Side-chain changes in a nanobody directed at a UPF0033 domain

The target was a UPF0033 domain-containing protein from Gammaproteobacteria, modeled with this sequence: MKDKSLKIDVRKLPCPLPLLKMKQALNKAEEGDKIVVLATDPASQRDFRSFITQTNHLLTVKKVGNEFHFTVIKQS

The binder was a nanobody (VHH), which started as: QVQLVESGGSLVQPGGSLRLSCAASGRTDSIAVTGWFRQAPGKEREFVAAINFILETTNYADSAKGRFTLSRDNTKNTVYLQMNSLKPDDTAVYYCAAARTSGELLLESDVYYWGQGTQVTVSS

Modelled complex:
């Protein structure tokens, strides 16, 4: 299956739970899969960026109100 | 590896228009955001505009809003910067920039790939 999208709601969960759930989803994802993560803990921005920059995955973030909406694209 | 090649820089009169191109080659699926920075003589490099391919959004610096338009042609892996109503203050080397990670705004520290730059000169 191509271009799959998965949404993970980790709003109101504190560090490190948002990062752990994102990693779990990435482990199960296939190349090119899109994972959207909804978070509220501000530490998630630093945590996600810090992890993703050590990988080949793509990451973007949009702030929506007091929430952070991360989009991760799995890349080998 | 991604390579970015800019083209289209030229000398134009104030009020004129130019269209810059940034052609990407190599592993272009490793790019989340492509945009433009510029550096005028004696100044620091500054953000101009960027298109985020994941969020499907385009953002412009205040100096570019209303005058510059970003667009892309996915069949050629190319991003265009249409610059209208050019002013002497727009004189600079324009650099194509690409990132693998970005917020809504492309920060210079996010840039992973740089082009070599194309000179734009606005002079009567």

The site comprised a helix (target R49, I52 and T53), strands (L58 to K63, T71 and I73) and loops (E31, T55 to H57, Q75 and S76). Residues are numbered sequentially along each chain, with no antibody scheme applied. All complexes were computed, and the binding outcomes are predictions drawn from them, not measurements.

The first round changed T to D at position 101 and D to T at position 110, both in the binder's CDR3. T101 had rested against target R49 and L59, and D110 had formed a salt bridge with R49. The pair left the predicted hold on the target looser than at the start. D101 took over the salt bridge, but binder R100 and E104 lost hydrogen bonds to the target backbone, suggesting that moving the charge unsettled the loop.

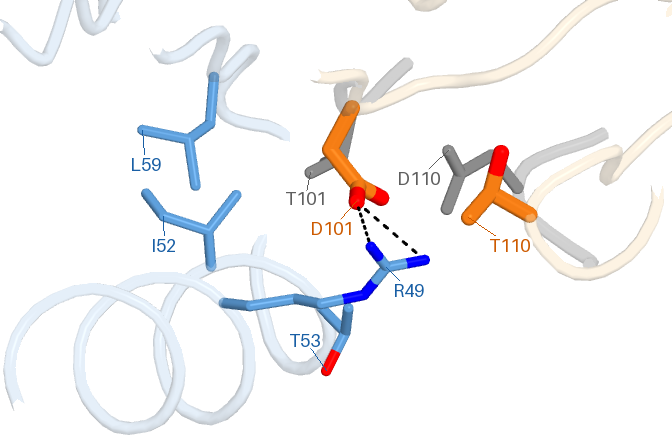
T to D at position 101 and D to T at position 110, with old side chains gray, new ones orange, and target R49, I52, T53 and L59 blue. Throughout, dashed lines are the polar contacts of just the one model drawn; the description keeps to bonds found in a majority of the models.

The second round changed S to D at position 30 in CDR1 and G to E at position 103 in CDR3. The serine had grazed target L58, and the glycine R49 and V61. Predicted association was on par with the starting design, which was retained. E103 lay against V61 and binder E104 gained a salt bridge with target K62, but neither new acid found a charged partner.

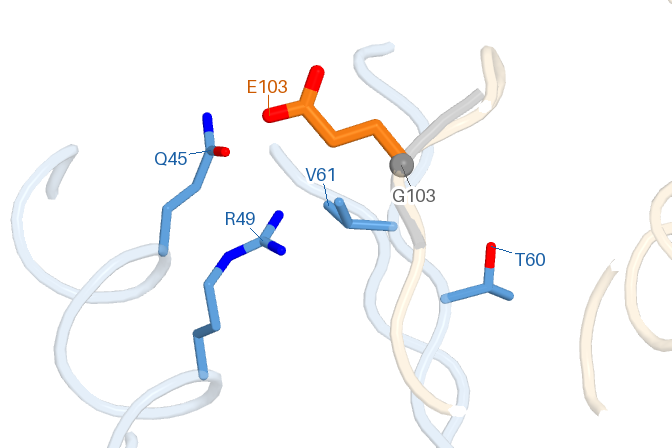
G to E at position 103, with target Q45, R49, T60 and V61.

Next came D to N at position 29 and Y to L at position 112. Binder D29 had sat near target E31, its backbone hydrogen bonded to Q75, while Y112 had no steady contact. The result was a predicted improvement in binding, and both changes were kept. N29 packed and hydrogen bonded with Q75, whereas L112 stayed clear of the target. Relief of repulsion from E31 was a plausible cause, although the two changes were never separated.

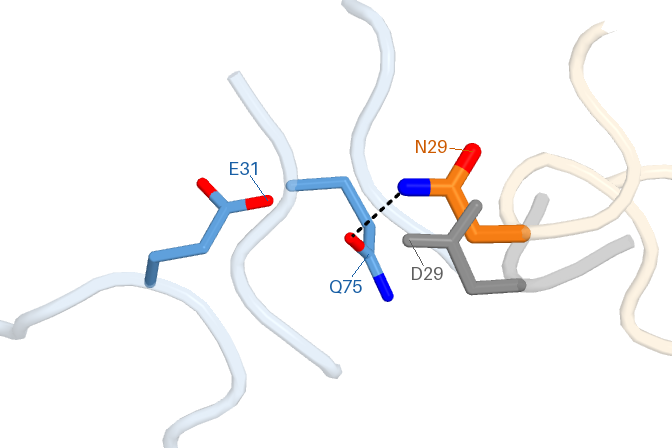
D to N at position 29, with target E31 and Q75.

The fourth round changed D to G at position 110, where the aspartate paired with target R49. This tended to worsen modeled binding and was dropped. Glycine made no steady contact, so the lost salt bridge was the likely cost.

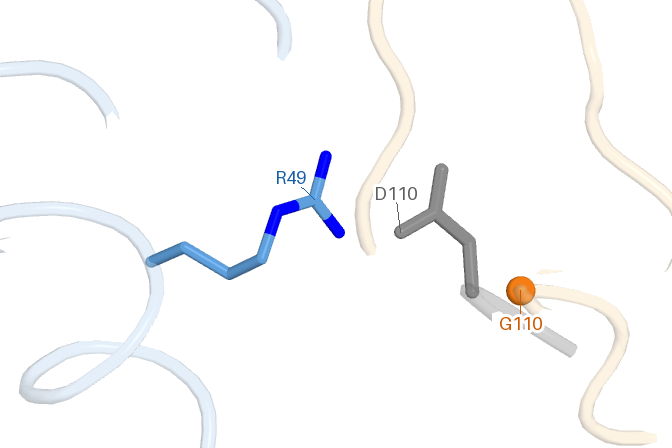
D to G at position 110, with target R49.

In CDR1, the change of A to V at position 32 replaced a methyl group that lay against target L58. The predicted hold stayed as it was, and alanine remained. Valine only brushed L59, and binder I54 lost touch with L58, so the extra bulk apparently bought no better fit.

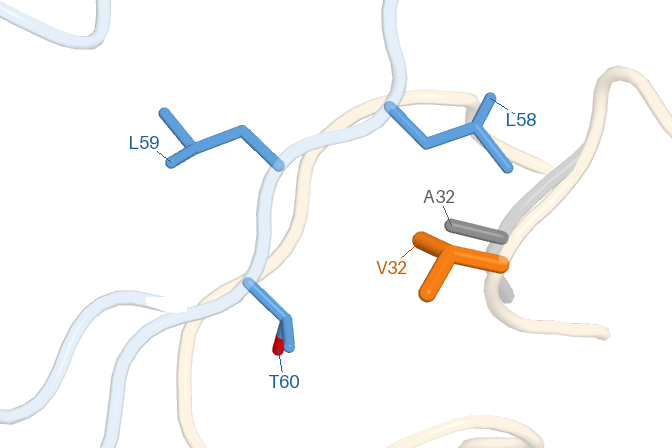
A to V at position 32, with target L58, L59 and T60.

The sixth round changed S to L at position 30, where serine scarcely reached target L58. Association was computed to be favored over the best design so far, and leucine was carried forward. It packed against target N56 and Q75, probably covering surface that serine was too short to reach. Even polar residues offer carbon atoms for such packing.

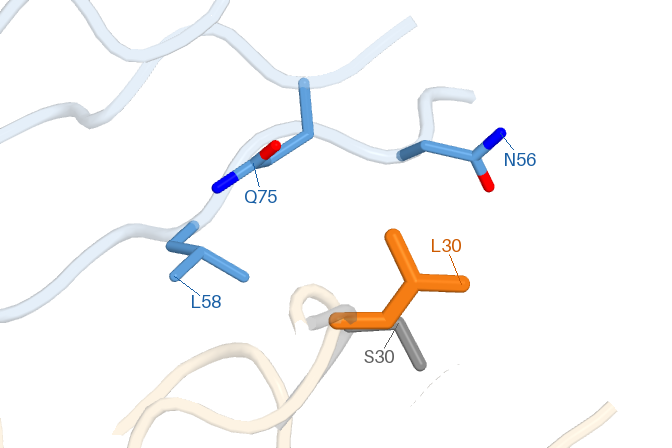
S to L at position 30, with target N56, L58 and Q75.

The seventh round combined I to L at position 54 in CDR2 with S to Y at position 102 in CDR3. I54 had packed on target L58, T60, T71 and I73, while S102 bonded through its backbone to L59, T60 and V61. The predicted result was a large loss of binding, and the pair was discarded. Both positions kept their contacts, L54 added L59, and binder L30 slipped from Q75. These small shifts did not explain the size of the loss.

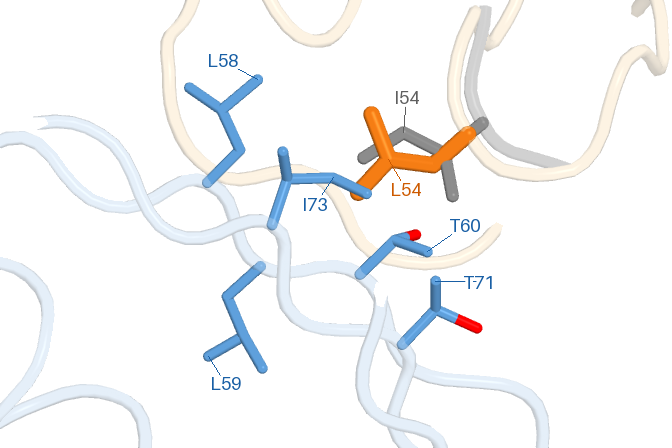
I to L at position 54, with target L58, L59, T60, T71 and I73.

The change of D to G at position 110, the partner of target R49, was then repeated in the design carrying L30. It again worsened predicted binding, and aspartate stayed. Glycine hardly reached R49, which strengthened the case for the salt bridge.

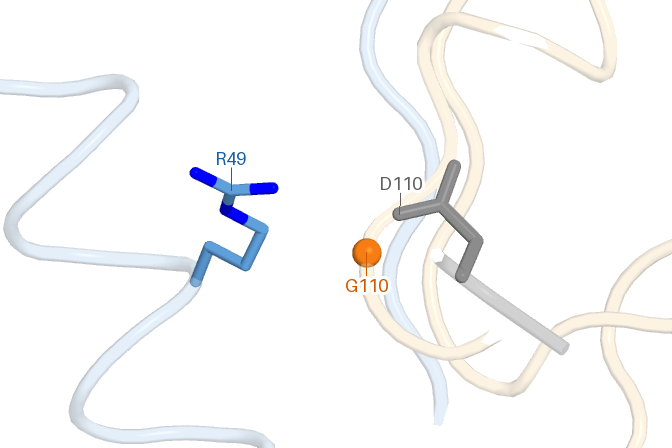
D to G at position 110, with target R49.

The ninth round changed T to V at position 101 and S to Q at position 102. The threonine had touched target L59, and the serine's backbone had bonded to L59, T60 and V61. The modeled hold was about the same, and neither change was adopted. V101 added contact with R49, while Q102 kept the bonds to L59 and V61. Such backbone pairing requires no particular side chain, which may explain the tolerance of glutamine.

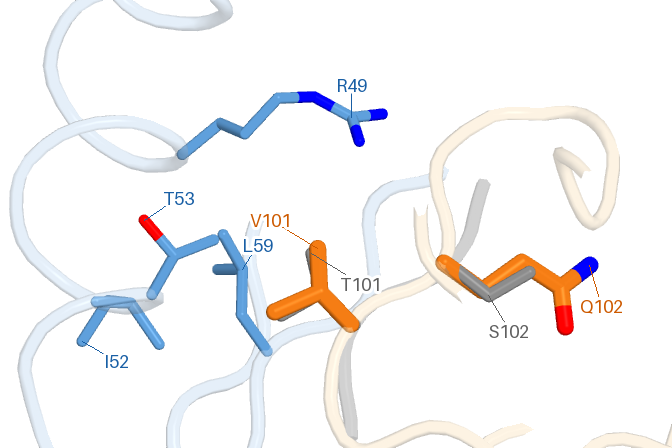
T to V at position 101 and S to Q at position 102, with target R49, I52, T53 and L59.

The tenth round changed L to F at position 30, where leucine lay on target N56 and Q75. Predicted association was disfavored relative to the best design so far, so leucine remained. The ring touched the same two residues, but neighboring N29 lost its packing on Q75, perhaps through crowding.

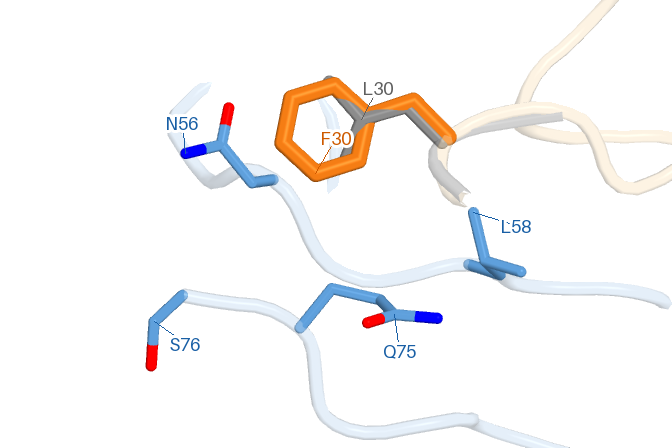
L to F at position 30, with target N56, L58, Q75 and S76.

The change of N to S at position 29 replaced an amide that packed and hydrogen bonded with target Q75. The expected result was no real change in binding, and asparagine stayed. Serine made only glancing contact with L58 and Q75, suggesting that asparagine's bonds mattered little and that a neutral residue near target E31 might suffice.

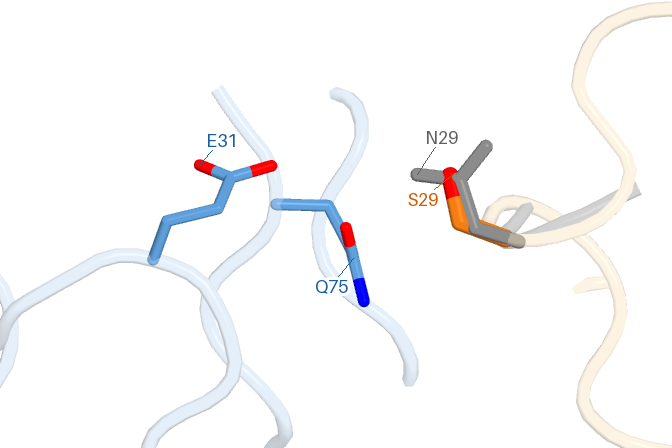
N to S at position 29, with target E31 and Q75.

The twelfth round changed G to F at position 103, where glycine skimmed target T60 and V61. This tended to worsen computed binding and was set aside. The ring packed on target Q45, R49, L59 and V61, but binder S102 lost its backbone bond to V61. The new packing seemingly came at the expense of pairing with the strand.

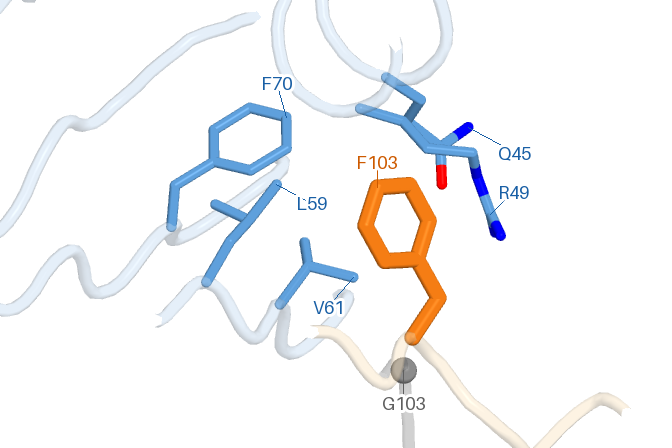
G to F at position 103, with target Q45, R49, L59, V61 and F70.

Next, T to S at position 101 trimmed a methyl group from a residue resting on target L59. The predicted hold was unaltered, and threonine was retained. Serine still touched L59, implying that the methyl had contributed little.

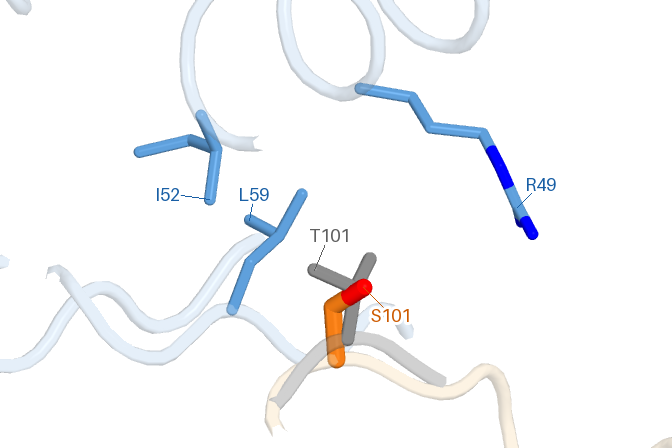
T to S at position 101, with target R49, I52 and L59.

The fourteenth round changed T to I at position 101, again replacing the threonine on target L59. Modeled association was favored over the best design so far, and isoleucine was kept. It packed on R49, I52, T53 and L59, spanning helix and strand. Its longer nonpolar side chain probably filled space that serine, threonine and valine had left open.

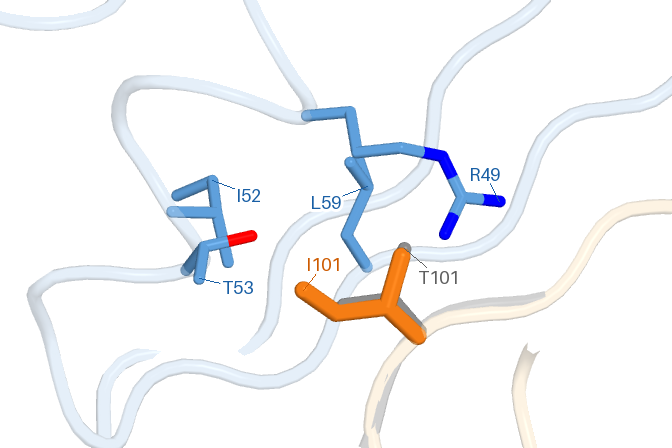
T to I at position 101, with target R49, I52, T53 and L59.

In CDR2, L to E at position 55 replaced a leucine lying on target T60. No change in binding was predicted, and leucine stayed. Glutamate hydrogen bonded to T60 and T71 and formed a salt bridge with K62, gains perhaps offset by the cost of stripping water from the charged groups.

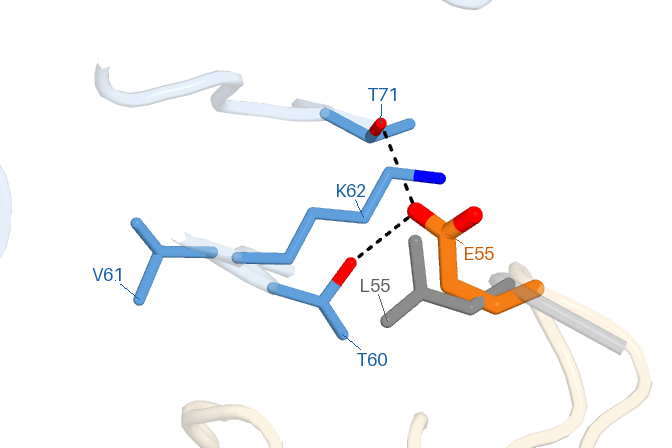
L to E at position 55, with target T60, V61, K62 and T71.

The sixteenth round changed N to Q at position 52 in CDR2 and S to F at position 102. Binder N52 had grazed target T60, and S102 had paired with the backbone of L59 and V61. Predicted binding worsened greatly, and both changes were dropped. Q52 still grazed T60 and F102 kept the pairing, but binder E104 lost its contacts with V61 and K62. Both large losses involved a ring at position 102, making it a suspect, though it was never tested alone.

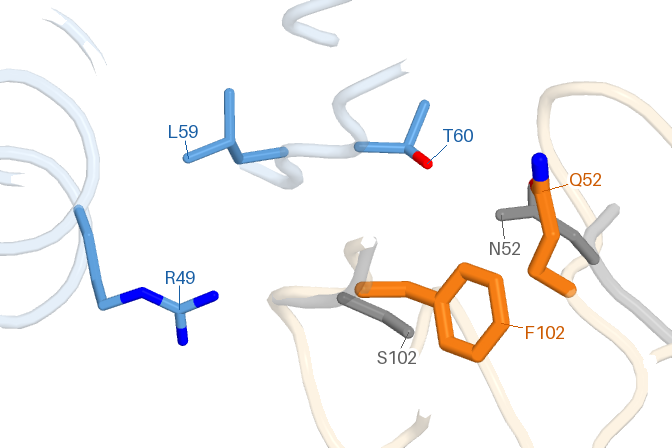
S to F at position 102 and N to Q at position 52, with target R49, L59 and T60.

The best design overall carried N29, L30, I101 and L112. It had a confidently modeled interface and was predicted to bind far better than the start. Its sequence was: QVQLVESGGSLVQPGGSLRLSCAASGRTNLIAVTGWFRQAPGKEREFVAAINFILETTNYADSAKGRFTLSRDNTKNTVYLQMNSLKPDDTAVYYCAAARISGELLLESDVLYWGQGTQVTVSS

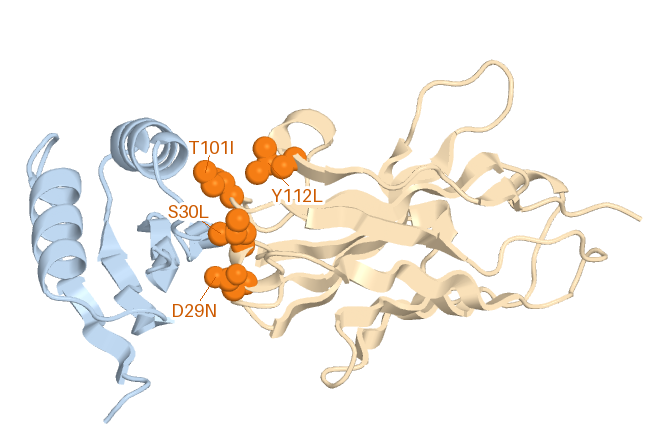
The whole final complex, with the target pale blue, the binder pale orange, and side chains that differ from the start as orange spheres.

For this target, the predictions favored a CDR3 that paired with the strand at L59 and V61 through the backbones of binder R100, S102 and E104, while R100 also bonded to the backbone from target I52 to H57. They favored isoleucine at position 101 between helix and strand, aspartate at 110 opposite target R49, leucine at 30 against target N56 and, less certainly, a neutral residue at 29 near target E31. Binder A32 and I54 supplied nonpolar packing around target L58, while position 55 accepted leucine or glutamate. The predictions argued against removing the charge at 110, against phenylalanine at 30 or 103, and tentatively against aromatic rings at 102.